# Substitutions in a minibinder against an ACT domain-containing protein

An isoleucine at the start of a helix offers a hydrophobic knob on the target, an ACT domain-containing protein from Eubacteriales. The site continues along that helix and a neighbouring strand, and the binder is an 83-residue miniprotein. All structures and outcomes here are a structural model's predictions, plausible but untested by experiment.

Target sequence: MKIKRINQEFSVCQVEDYSLVNMDSEYCFIEKTDEEKSLVCLTKEVPPNVIQREDDWKAFRIQGTLDFSLIGILARIAAILADHKISIFAVSTYNTDYVFVKKENYTKALEILEASGYMISDRRKVDICPYLQTL

Starting binder: GNSSSFLFFELRAGPGYPIIRIFARPSKNPEAMIKGLKEFIEVLEEMLAKTEDPEYRKQLEENIEKARKELRKAEEELRRENQ

Backbone model:
Amino acid sequence: MKIKRINQEFSVCQVEDYSLVNMDSEYCFIEKTDEEKSLVCLTKEVPPNVIQREDDWKAFRIQGTLDFSLIGILARIAAILADHKISIFAVSTYNTDYVFVKKENYTKALEILEASGYMISDRRKVDICPYLQTL
Amino acid sequence: GNSSSFLFFELRAGPGYPIIRIFARPSKNPEAMIKGLKEFIEVLEEMLAKTEDPEYRKQLEENIEKARKELRKAEEELRRENQ
């Protein structure tokens, strides 16, 4: 199982409706419930009909569809990061799980997960300590 | 299409506690769903054992019960498929 970095900044939004969402974006997460119209999108693509927004989120994704432990895998990651006081927001798609953390915690979150045995892919070489990859 | 096809779990305690929100697609394989929910419950029970905050404990207990309900549903579905 591999964790892949996403080098983009995201906003968690509540919108009036989805009519002004950029549906052609590479990243468009719509979480509509009976209580709210939520949207997670690139910060540069926040629609003008946003009601409330929280900026400064960054994300990573979990590569590979596993037939078992999907909710358990997300829970384990959440618990590891919670032990270090790092909040998360996680969204599953058909093939992929996305985990969002505040930008200020992003590097720390990935370091903690790597130390816990997760493989981090698509990191820039300047961001990678060679000795962390032997754990 | 609506949110009832996804599992939503939220832990939002007061200041000083991390927020956890998980919006997860259920597995179409009942055996995989059962294993995932059992691990999820185990993780939440581990977190419950480590925290003393009453509000966080209450939310953990509520999420555990919600997950147990989903587990019972998945177990019933597996029994029907094996008939």

That isoleucine, target I71, meets binder F9, A24 and F40. The binder's second strand pairs with the target strand running from I88 to S92, while its first helix lies against the target helix. Each variant is built on and compared with the baseline, the best design so far.

1. What does I20F, in the binder's second strand, do? It weakens the modelled interaction. Isoleucine rests against target A78, whereas phenylalanine only grazes A78 and I88. Nearby, binder P18 loses its packing against target A82, K85 and S87, though it gains a backbone hydrogen bond to S87. The ring probably fits poorly and shifts the adjoining loop.

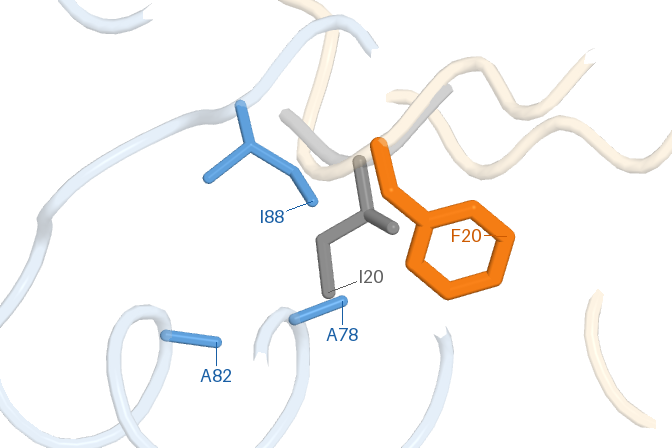
I20F near target A78, A82 and I88, with the old side chain gray, the new one orange and target residues blue. Here and below, any dashes link polar atoms that lie close in one sampled model; the discussion ignores those that don't recur across predictions.

2. How does the loop substitution S27P fare? The modelled interaction stays about the same. Serine brushes target D67, while proline settles against target S69. The new contact brings no clear advantage, so the baseline keeps serine.

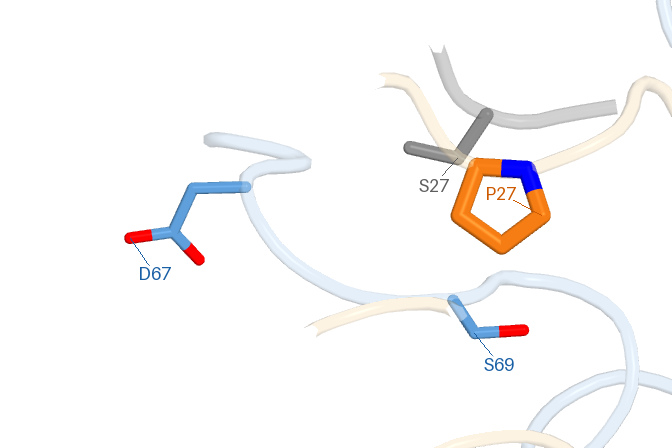
S27P beside target D67 and S69.

3. Does Q59N, in the binder's second helix, matter? Predicted strength hardly changes. Neither amide makes steady contact with the target. Binder R25 loses its hydrogen bond to the backbone of target Y94, which suggests that this bond is dispensable.

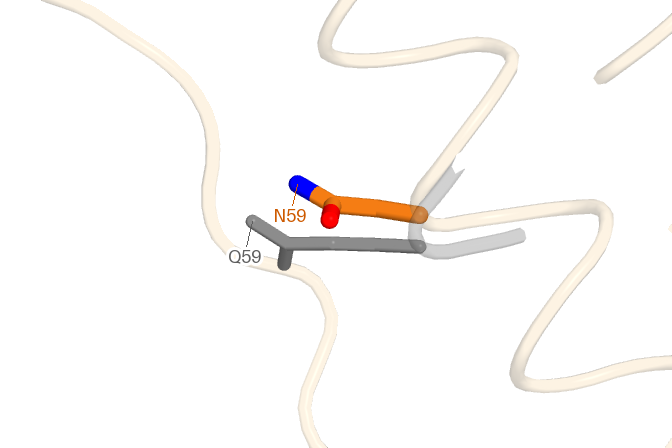
Q59N, with no target residue close enough to draw.

4. What follows from P18N+P26A, which replaces two loop prolines? The modelled interaction gets far weaker. In the baseline, binder P18 lies against target A82, K85 and S87, while P26 has no steady contact. The variant cannot be placed reliably on the target. Lost packing or looser loops could be responsible, but neither substitution is isolated.

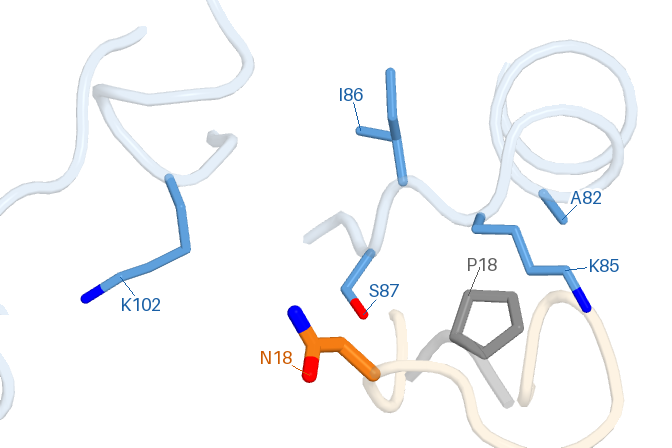
P18N, with the variant laid onto the baseline pose, near target A82, K85 and S87.

5. What happens with F23L in the second strand? The modelled interaction is essentially unchanged. Leucine keeps the backbone pairing with target A90 and S92 and adds a backbone hydrogen bond to S92. This position appears to work through its main chain, with little need for a ring.

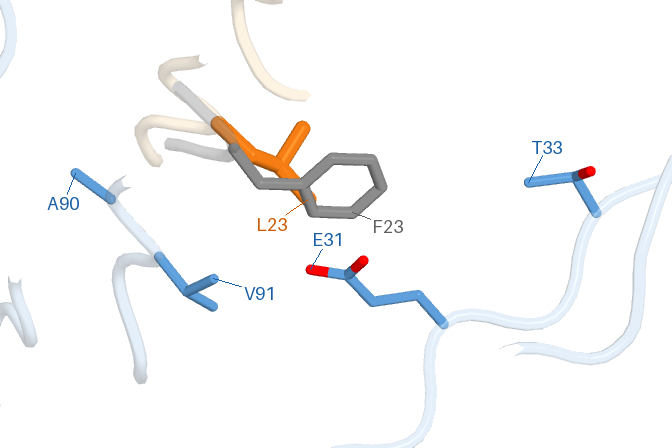
F23L near target E31, T33, A90 and V91.

6. How does I22L+R25Y, on the same strand, compare? It leaves the modelled interaction about level. Leucine retains the contact with target L74 and also reaches I71. Tyrosine gives up arginine's packing and hydrogen bond with target Y94 and merely skims S92. A gain may offset a loss, or both substitutions may be neutral.

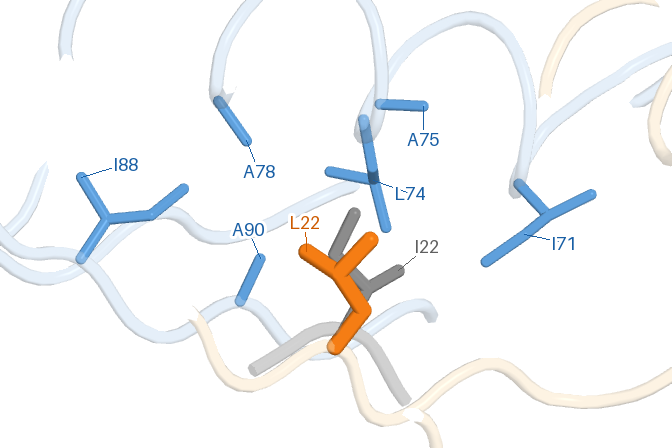
I22L among target I71, L74, A75, A78, I88 and A90.

7. What is the effect of I20A? The modelled interaction becomes much weaker. Alanine lacks most of the side chain that met target A78, and no dependable bound arrangement emerges. Taken with I20F, this suggests a space that needs filling but suits a medium, branched side chain better than a ring.

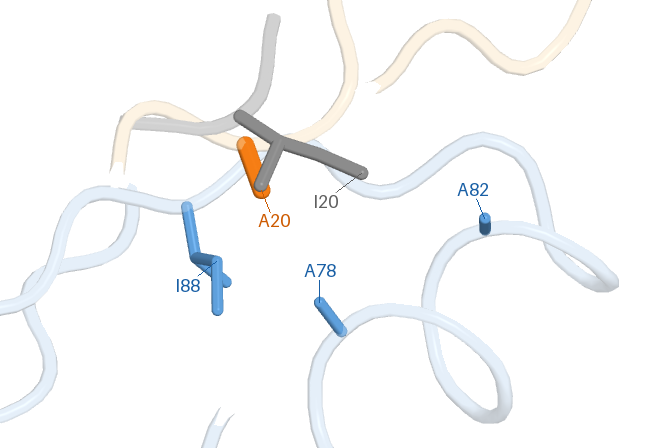
I20A near target A78, A82 and I88.

8. What about I20V+M47G, spanning the second strand and first helix? Together they sharply weaken the modelled interaction. Binder I20 and M47 cover neighbouring target alanines, A78 and A79, and with both trimmed the binder's placement becomes uncertain. Lost hydrophobic surface is a likely cause, and glycine may also destabilize the helix. Valine's own effect remains unknown.

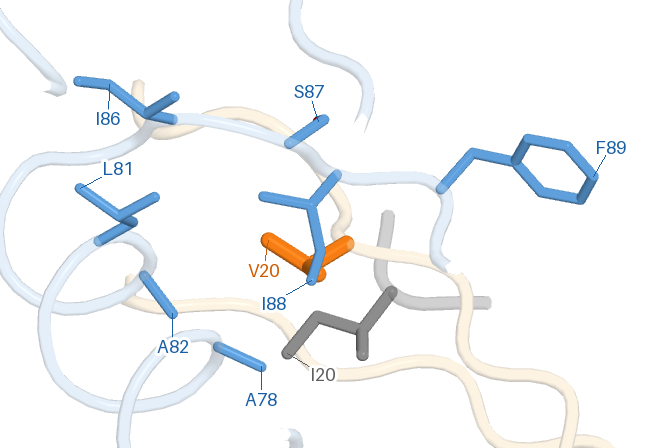
I20V, with the variant laid onto the baseline pose, near target A78, A82 and I88.

9. Where does R21W, in the second strand, leave the design? Its modelled interaction is weaker. Arginine lies against target F89 while its backbone pairs with I88 and A90. Tryptophan keeps only the pairing with A90. Its rigid bulk may disturb the meeting of the strands where a flexible arginine can adapt.

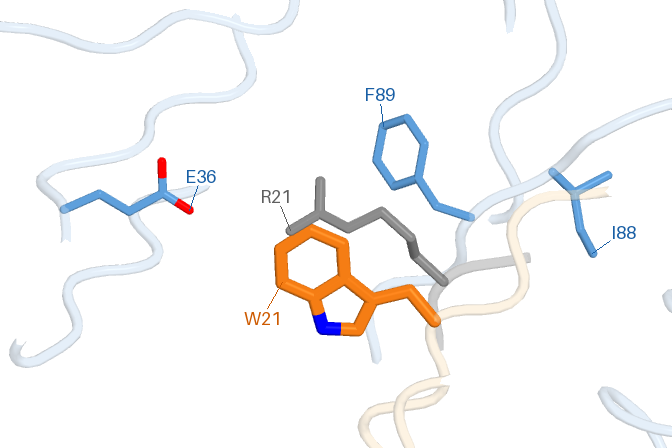
R21W beside target E36, I88 and F89.

10. Does A32M, in the first helix, make a difference? The modelled interaction holds roughly steady. Methionine preserves alanine's contact with target F68 and extends to D67. Covering more of this target loop apparently adds little.

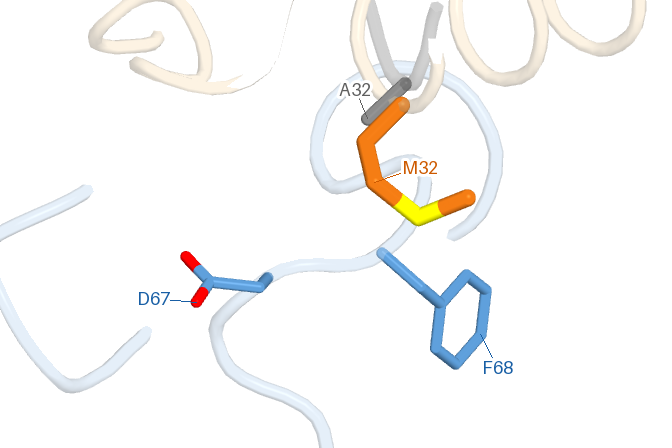
A32M beside target D67 and F68.

11. What comes of K50Y, farther along that helix? The modelled interaction weakens. Lysine forms a salt bridge with target D83, which the uncharged tyrosine scarcely reaches. Binder M47 also loses contact with target A79, although binder I20 gains one with target I88. Losing the charge pair is the simplest explanation.

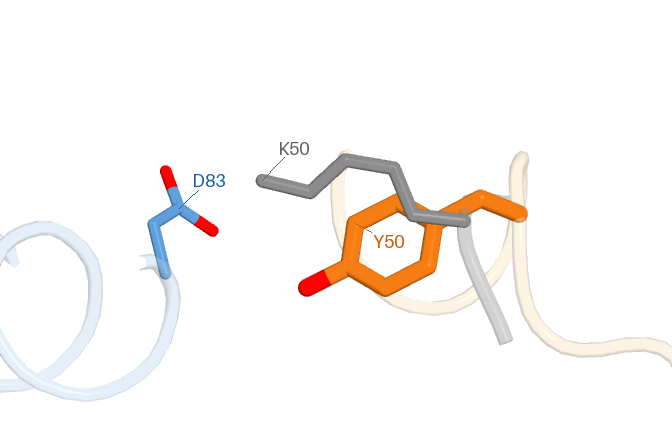
K50Y opposite target D83.

12. How does the design respond to A24E+V43M, in the second strand and first helix? A far weaker modelled interaction results. Binder A24 normally sits against target I71, and V43 against target A75 and R76, but the variant has no trustworthy placement. Glutamate may bury a charge among hydrophobic groups, or methionine may crowd the helices. Their effects cannot be separated.

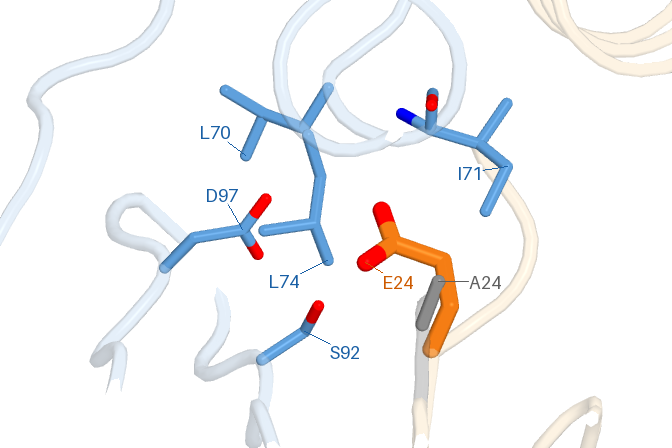
A24E near target L70, I71, L74, S92 and D97.

13. What does P18N+A32K produce? The modelled interaction is greatly weakened. The substitutions alter binder residues that meet target A82, K85 and S87 at one end of the site and F68 at the other, and the bound arrangement is left unresolved. Both variants containing P18N fare badly, which casts suspicion on it without isolating it.

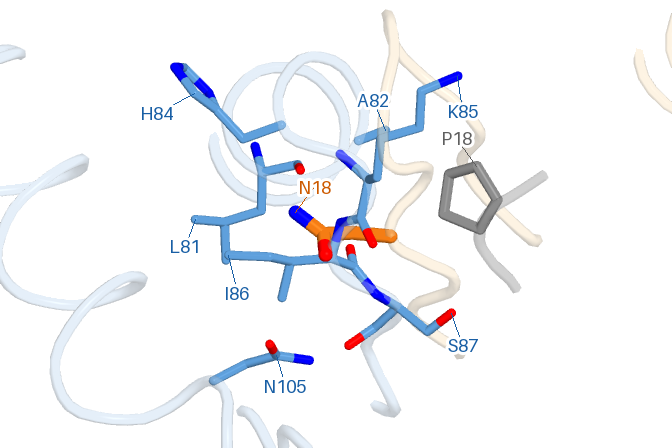
P18N, with this variant laid onto the baseline pose, near target A82, H84, K85 and S87.

14. What does P26L do in the loop after the second strand? The modelled interaction gets stronger. Proline has no steady target contact, whereas leucine reaches target I71. Binder L7 replaces F9 against I71, binder I22 gains target A90, and binder P18 loses target S87. Better hydrophobic cover or a freer backbone could explain the gain. This variant replaces the starting design as the baseline.

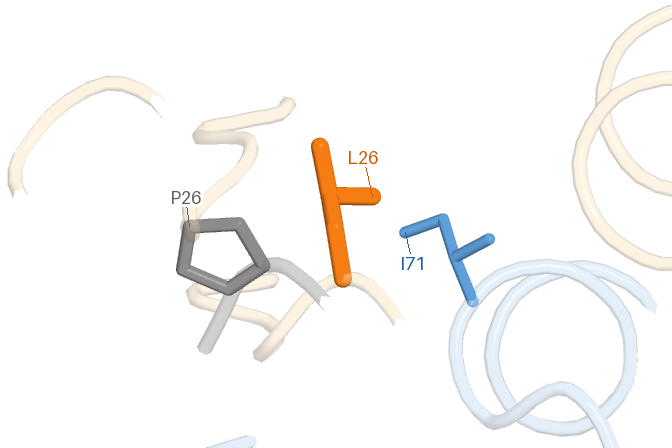
P26L beside target I71.

15. What happens on adding I19D+L44F, in the loop before the second strand and in the first helix? The pair strengthens the modelled interaction. Aspartate keeps isoleucine's backbone hydrogen bonds to target S87 and I88, while phenylalanine meets target A75 where leucine had no steady contact. Binder F9 returns to target I71 as L7 and L26 leave it, and binder I22 loses target A90. The new aromatic packing is a plausible cause, but neither substitution is tested alone. Both join the baseline.

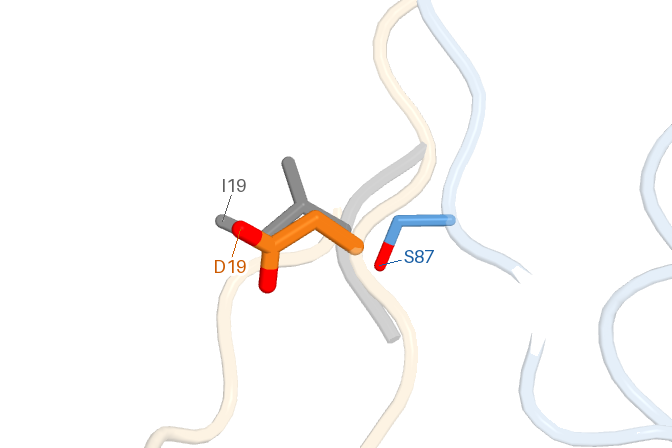
I19D beside target S87.

16. How does G36S, in the first helix, turn out? The modelled interaction remains much as it was. Glycine lightly touches target S69, I71 and G72. Serine rests against S69 and hydrogen-bonds to the backbone of I71 and G72, but binder K35 loses contact with target F68. These changes may cancel, and the baseline keeps glycine.

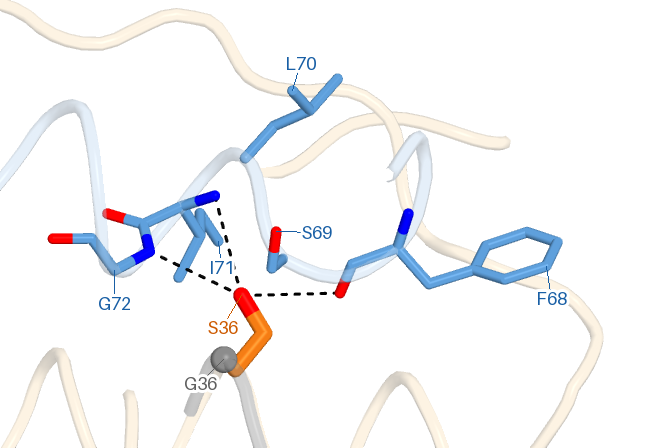
G36S near target F68, S69, I71 and G72.

The best design carries P26L+I19D+L44F, and its modelled interaction is far stronger than that of the starting binder.

Final binder: GNSSSFLFFELRAGPGYPDIRIFARLSKNPEAMIKGLKEFIEVFEEMLAKTEDPEYRKQLEENIEKARKELRKAEEELRRENQ

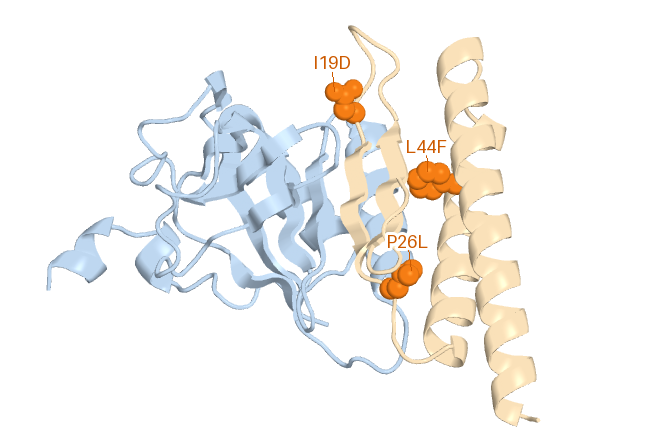
The final complex, with the target pale blue, the binder pale orange and the substituted side chains as orange spheres.

The predictions favor a binder that pairs with the target strand and covers the adjacent helix with closely fitted hydrophobic groups. Binder positions 19, 21 and 23 supply backbone bonds to target I88, A90 and S92. Position 19 accommodates aspartate and 23 accepts leucine, while 21 does better with arginine than tryptophan.

Along the target helix, I71 is met by binder F9, A24 and F40, L74 by binder I22, and A75 by binder F40, V43 and F44. Target A78 and A79 are covered by binder I20 and M47, with isoleucine preferred over both alanine and phenylalanine at 20. Binder E46 and K50 complement the charges of target R76 and D83. Leucine is favored over proline at binder position 26, although its direct contact does not persist in the final model.

The predictions argue against large size changes at binder position 20 and against trading away the charge at 50. More tentatively, since the evidence comes from paired substitutions, they favor keeping binder P18 and avoiding a charge at 24, extra bulk at 43 and glycine at 47.